Biochemist: A lysine on a helix of our target, a DegV family protein from Anaerolinea sp., sits surrounded by side chains of a nanobody binder.

The target sequence is: EVVVILLSGHFSGAMLSAQQAAQQSPIPVHVYDSRAVTAGLAWQVLAAARARERGASAQEMLAAADEVRRKVRLVIALDTLEYLHRGGRIGKAAWLAGSVLRIKPLVRVNHETGIVEAYGVERTRQRVIEAMIKRFFSEVAGEGRLHVAVMHGMAEEEAQAIAAHIRQEYPDAEVYVHLTGPILGLNTGPRALALGGYRE

The starting nanobody is: QVQLQESGGGLVQAGGSLRLSCAASGSILEYMVFGWYRQAPGKQRELVAVIVSDSTKQADSVKGRFTISRDNAKNTVYLQMDSLRPEDTAVYYCNAEDYLQPDDQYWGQGTQVTVSS

Predicted complex (target, then binder):
Amino acid sequence: EVVVILLSGHFSGAMLSAQQAAQQSPIPVHVYDSRAVTAGLAWQVLAAARARERGASAQEMLAAADEVRRKVRLVIALDTLEYLHRGGRIGKAAWLAGSVLRIKPLVRVNHETGIVEAYGVERTRQRVIEAMIKRFFSEVAGEGRLHVAVMHGMAEEEAQAIAAHIRQEYPDAEVYVHLTGPILGLNTGPRALALGGYRE
Amino acid sequence: QVQLQESGGGLVQAGGSLRLSCAASGSILEYMVFGWYRQAPGKQRELVAVIVSDSTKQADSVKGRFTISRDNAKNTVYLQMDSLRPEDTAVYYCNAEDYLQPDDQYWGQGTQVTVSS
């Protein structure tokens, strides 16, 4: 049996293609929409893989992924509106982007729909990073072991500092730092930072 | 889902002042991009002022006379209009948009501003 865990179906036609391939497979293939991207997807895949290592069935692997899907949160701090503007996503905020104003977007992936959403704006990089951390931890439910990835676009020193702080606050946490590219077709630009994770 | 309601329009003499208010449903001022537009009879709607967070910009035609601001506690955006001129006569509309979804715009009903000579 094979389990296929796909990125959010809202932004990818891969779900339909995978379902068609599963119908033609000589072995059972289970196709699952993670409703997530990047670390949100990765944590679900890892939960399924760890269940498989313990001898879980395909149904048990899907249940493990689904438990993570309901818990995982992804919050993204951008250094500038500029790259969203270049991607055609700004509307009348573009009026401001041609000035000296510095707008730091905060974005999330809605864990129920898989849709990327605006989640805040801040005036300074420090404030958007603080907001990202505060909002991520306010959304992550539970008291179990923390699993979190600190993702960055060429901002490794800041990402490592965030990871270090998390490890100090949560000594038993599983913490990764990882370089990331565009998210859900967003041109996030250099110096983007994100937190993606859940608690057991 | 977002509802906007303007108030504060009316008749005023040239040189006078008015303050327009735009009450927004929910606590959305933090991340939505708000704008004031106006439309004079026979003319196209034009953007007058924009605010996001505490960053603002006004159209050149009203710079120094109009000020956009917000009050997060009241979930309200304001347009303070000073030194009003007859050419400022128009229906004024409050608008909100999500910077990730600019085609999903929310409009108020409009409020009439009439500036007499």

How do they fit together?

Structural biologist: All the structures and binding outcomes here are computed, and none has been measured. Numbering runs sequentially along each chain, with no antibody scheme. That lysine, target K92, forms a salt bridge with binder E97 and a hydrogen bond with binder N95. The binder's CDR2 loop covers target W95, L96 and I103, while CDR3 reaches target L81, L84 and P105. This design is our baseline until a better one replaces it.

Biochemist: Does Y99N compromise recognition of the target?

Structural biologist: Yes, predicted recognition is severely compromised. In CDR3, Y99 lies against target L81, L84, P105, A118 and V121 and hydrogen-bonds to the backbone of L106 and G120. The asparagine design yields no reliable pose, so its contacts are unknown. A small polar side chain probably cannot fill that hydrophobic pocket. We keep Y99.

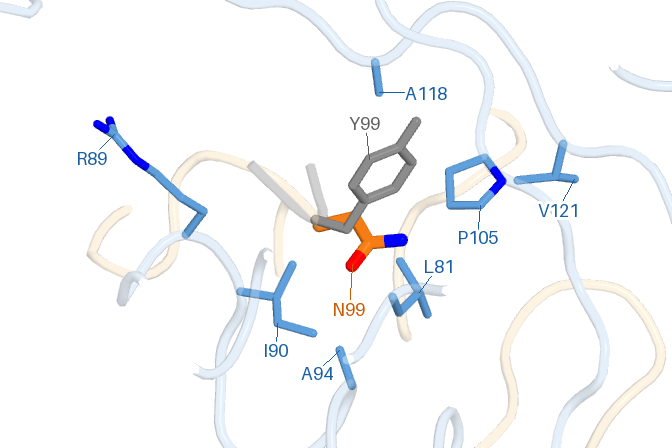
Y99N, with the old side chain gray, the new one orange, and target residues including L81, P105, A118 and V121 blue. Only one of the repeated predictions is pictured each time, with dashes for its possible hydrogen bonds; the text counts only contacts that most of the models share.

Biochemist: Is Y31L+V52I a gain, a loss or neutral for binding?

Structural biologist: Neutral, by prediction. In CDR1, leucine keeps the tyrosine's contacts with target Y119 and G120 but loses A118. In CDR2, isoleucine keeps target L96 and V121 but loses I103. These hydrophobic replacements seem to preserve enough packing, and the baseline stays.

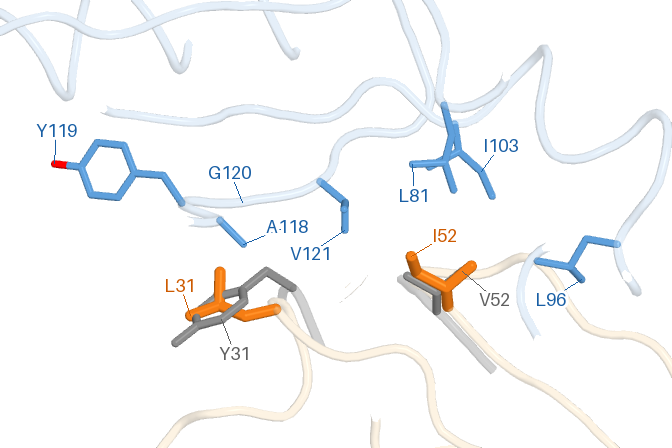
Y31L+V52I beside target L96, I103 and A118 through V121.

Biochemist: Does Q58Y+D103E make the binder less effective?

Structural biologist: No, it is predicted to be about equally effective. Position 58 in CDR2 only grazes target W95 with either side chain. In CDR3, D103 has no lasting contact, and glutamate just brushes target I90. Both positions look peripheral, and neither substitution is kept.

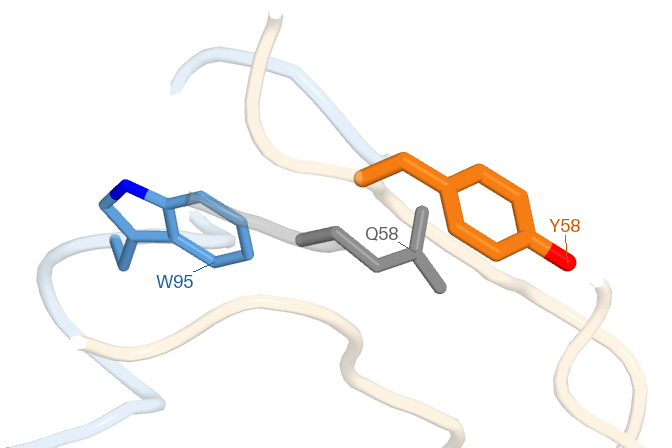
Q58Y beside target W95.

Biochemist: Does V52L compromise recognition?

Structural biologist: No, predicted recognition improves. Leucine meets the same target residues as valine, L96, I103 and V121, and binder S55 now rests against target L96. The longer side chain may fill this hydrophobic patch more snugly. V52L enters the baseline.

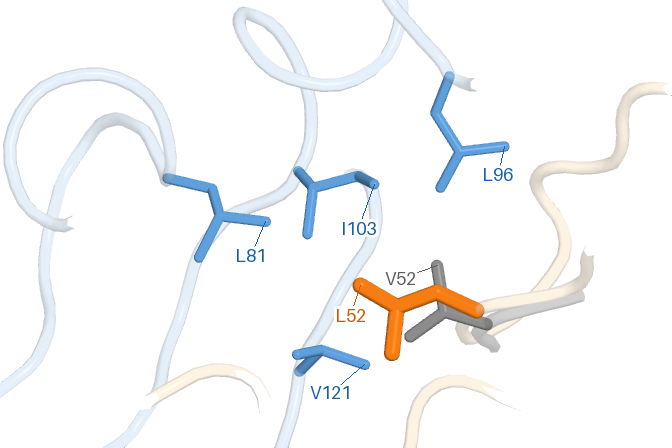
V52L among target L81, L96, I103 and V121.

Biochemist: How would you label D98N+Y99F: gain, loss or neutral?

Structural biologist: Neutral in the predictions. Position 98 in CDR3 hardly reaches target A118, charged or not. F99 gives up the tyrosine's hydrogen bonds but retains its packing in the pocket, which suggests that the ring matters more than the hydroxyl. The baseline is unchanged.

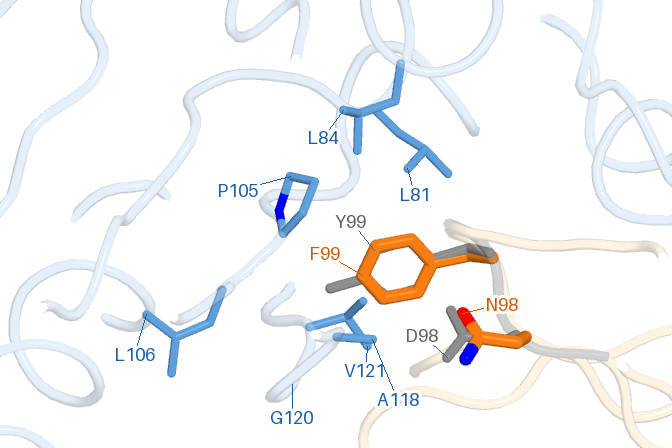
D98N+Y99F with target L81, L84, P105, A118 and V121.

Biochemist: Does Y99F alone render the binder less effective?

Structural biologist: No, computed binding is about the same. The hydrogen bonds go, as does contact with target L84, but the ring still sits against target L81, P105, V107, A118 and V121. Again the hydroxyl appears dispensable. The baseline still carries only V52L.

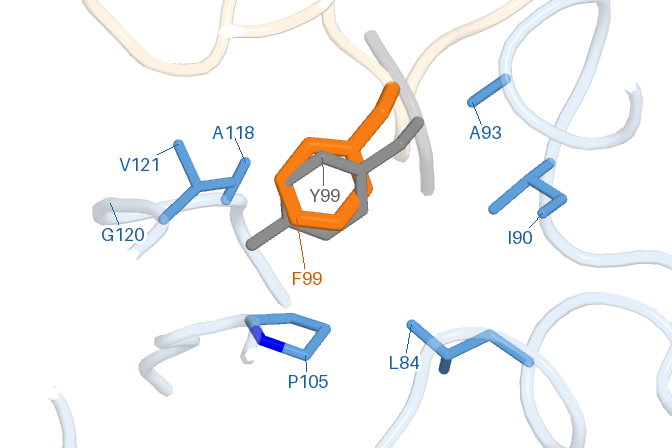
Y99F with target L84, P105, A118, G120 and V121.

Biochemist: Is recognition compromised by S55A+Y99F?

Structural biologist: No, it is predicted to improve. In CDR2, S55 touches target L96, whereas alanine touches I103, and binder L52 loses its L96 contact. F99 packs as it does in the previous design. Since Y99F alone is neutral, S55A makes the difference, at least alongside F99. A methyl group may suit this nonpolar patch better than serine's hydroxyl. Both substitutions join the baseline.

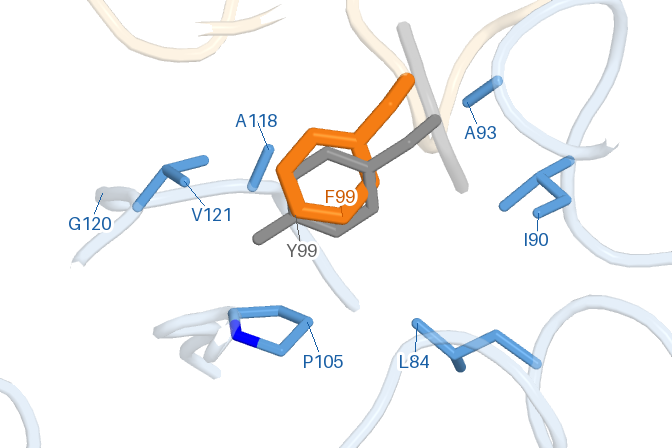
Y99F near target I90, A93, P105, A118 and V121.

Biochemist: Gain, loss or neutral for A59S+E97A?

Structural biologist: A large predicted loss. In CDR3, E97 pairs with the charge of target K92 and hydrogen-bonds to its backbone. Alanine does neither and touches target A94 instead. In CDR2, serine loses the contact A59 makes with target W95. The binder shifts, and its V33 leaves target K92 and A93. Losing the salt bridge is a plausible cause, but the substitutions are not separated. Neither is kept.

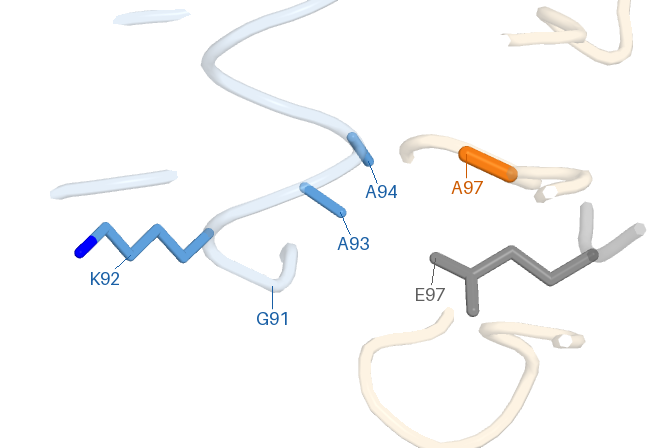
E97A beside target G91, K92, A93 and A94.

Biochemist: Is the binder less effective with Y31R+A55E?

Structural biologist: Yes, it is expected to be far less effective. R31 keeps target A118 but loses Y119 and G120. E55 keeps target I103 and adds packing with L96, a hydrogen bond to S99 and salt bridges with R102 and R123. Those additions look attractive, but they may not repay the lost strand packing or the cost of drawing charges out of water. The baseline stands.

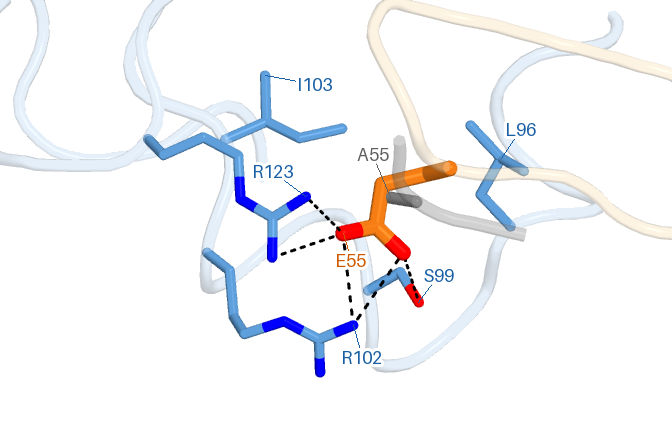
A55E among target L96, S99, R102, I103 and R123.

Biochemist: Does S53Q+L100E compromise recognition?

Structural biologist: Yes, badly, according to the prediction. In CDR2, S53 only skims target V121 and R123, while glutamine lies against both and hydrogen-bonds to the V121 backbone. In CDR3, L100 contacts target L84, V107, V116, E117 and A118. Glutamate loses V107 and puts a negative charge among nonpolar residues and beside target E117. That mismatch is the likelier explanation, though it is not isolated. Both substitutions are dropped.

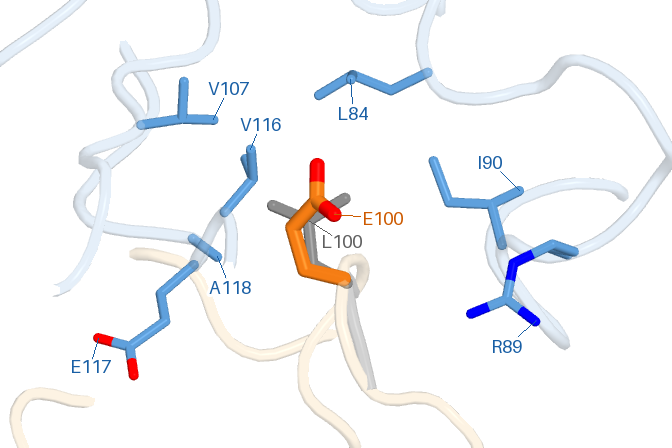
L100E among target L84, V107, V116, E117 and A118.

Biochemist: Which label fits E30D+M32Y: gain, loss or neutral?

Structural biologist: A predicted gain. Both positions are in CDR1. D30, like E30, sits near the like charge of target E122, and neither methionine nor tyrosine at 32 holds a steady target contact. Binder F99 and L100 even lose target V107 and V116, respectively. The contacts don't explain this result, and neither substitution can be credited alone. The pair joins the baseline.

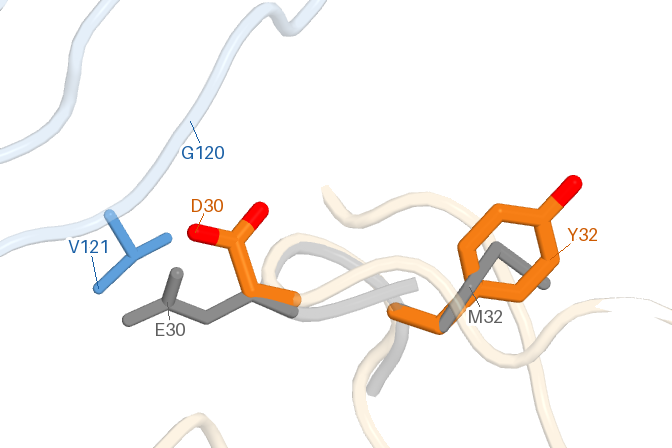
E30D+M32Y with target G120 and V121.

Biochemist: Does V50E+S53Y leave the binder less effective?

Structural biologist: Yes, modelled binding is much weaker. In CDR2, E50 meets target K92, W95 and L96 just as valine does, but forms no salt bridge with the lysine, so it may bury an unpaired charge. Y53 reaches further than serine, onto target I103, V121, E122 and R123, while binder L52 and D54 lose their packing with target V121 and R123, respectively. Either charge burial or crowding could be responsible. We keep the baseline.

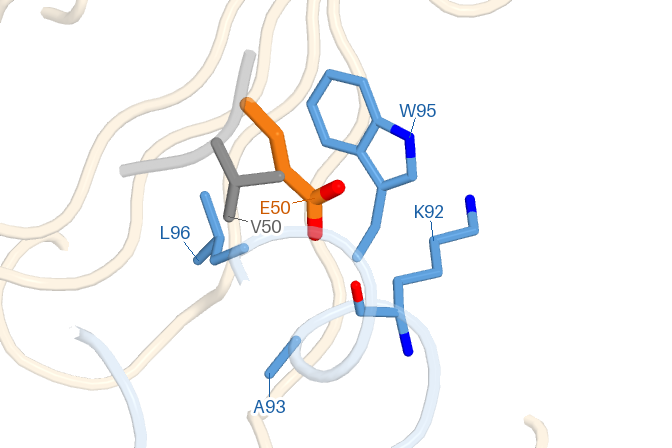
V50E beside target K92, A93, W95 and L96.

Biochemist: Does L100H compromise recognition of the target?

Structural biologist: Yes, predicted recognition is compromised. Histidine keeps target L84 and A118 but trades V107 and E117 for R89 and V116. Like glutamate here, it is more polar than leucine and misses V107, so this spot seems to prefer an aliphatic side chain. L100 stays.

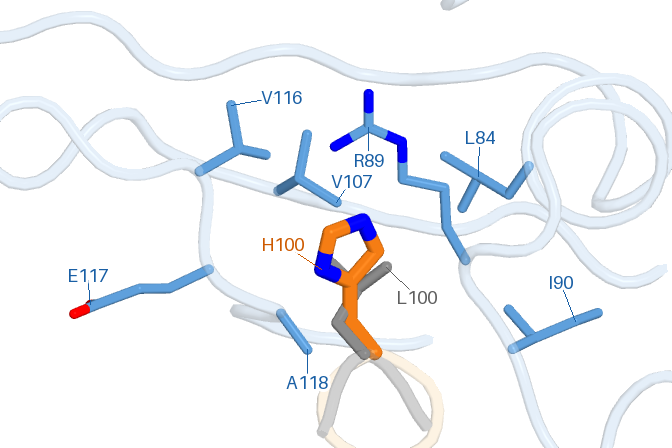
L100H among target L84, R89, V107, V116 and A118.

Biochemist: Would you call Y31V+F34A a gain, a loss or neutral?

Structural biologist: A large loss in computed binding. V31 still touches target A118, Y119 and G120, and position 34, also in CDR1, scarcely meets target K92 before or after. The contacts offer little explanation. A phenylalanine here probably faces the nanobody's core, so alanine could undermine the loop's support, although the smaller residue at 31 may also contribute. Neither is carried forward.

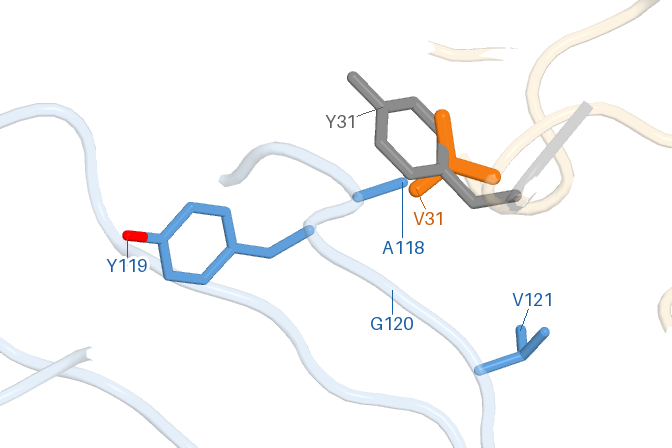
Y31V beside target A118, Y119, G120 and V121.

Biochemist: Does L29P+D103E render the binder less effective?

Structural biologist: No, it is predicted to bind about as well. Neither position 29 in CDR1 nor 103 in CDR3 has a persistent target contact, before or after. Binder L100 regains target V116 while binder P102 loses target I90, with little apparent net effect. The baseline remains.

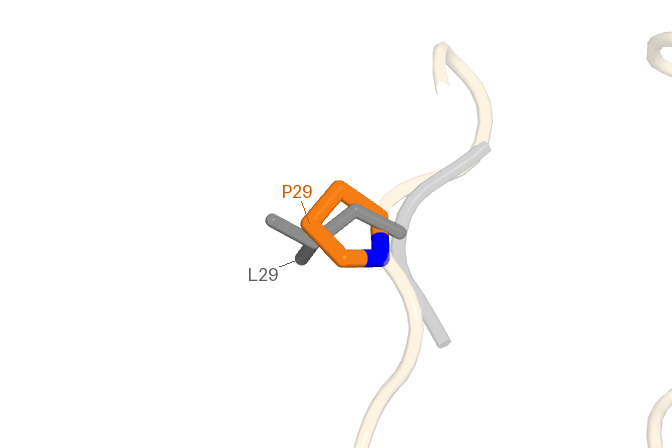
L29P, with no target residue near enough to be drawn.

Biochemist: Which design comes out best overall?

Structural biologist: The one carrying E30D+M32Y+V52L+S55A+Y99F. It is predicted to bind far better than the start, with a confidently modelled interface.

Its sequence is: QVQLQESGGGLVQAGGSLRLSCAASGSILDYYVFGWYRQAPGKQRELVAVILSDATKQADSVKGRFTISRDNAKNTVYLQMDSLRPEDTAVYYCNAEDFLQPDDQYWGQGTQVTVSS

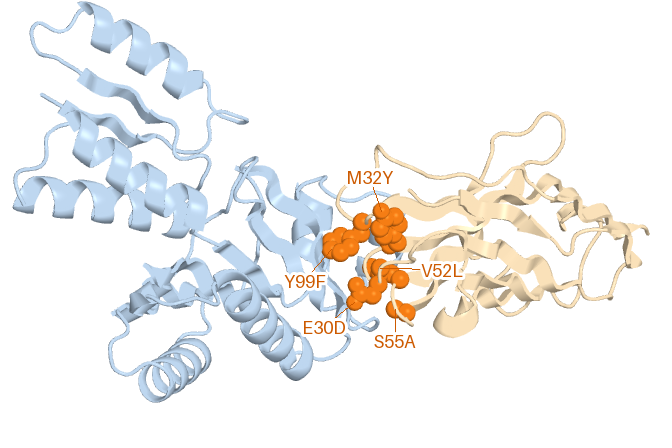
The final complex, with the target pale blue, the binder pale orange and the side chains that differ from the start as orange spheres.

Biochemist: So what does this target want from a binder?

Structural biologist: The predictions favor hydrophobic packing around a well-paired target K92. In the best design, binder E97 and N95 supply its polar partners, with V33, Y37, L47 and V50 around it. Binder K57 and A59 cover target W95, and binder D54 pairs with target R123.

In CDR3, they favor an aromatic ring at 99, with or without a hydroxyl, and leucine at 100. In CDR2, they favor leucine at 52 and alanine at 55 against the target's L96, I103 and V121 patch. In CDR1, Y31 lies along the target strand, leucine seems tolerated there, and D30 with Y32 is favored as a pair for unclear reasons.

They argue against asparagine at binder position 99 and histidine at 100. Less certainly, because the evidence comes from paired substitutions, they argue against charges at 31, 50, 55 or 100 and against trimming E97 or F34 to alanine. Extra hydrogen bonds or salt bridges do not ensure better predicted binding when the same design puts charge on this target's nonpolar patches.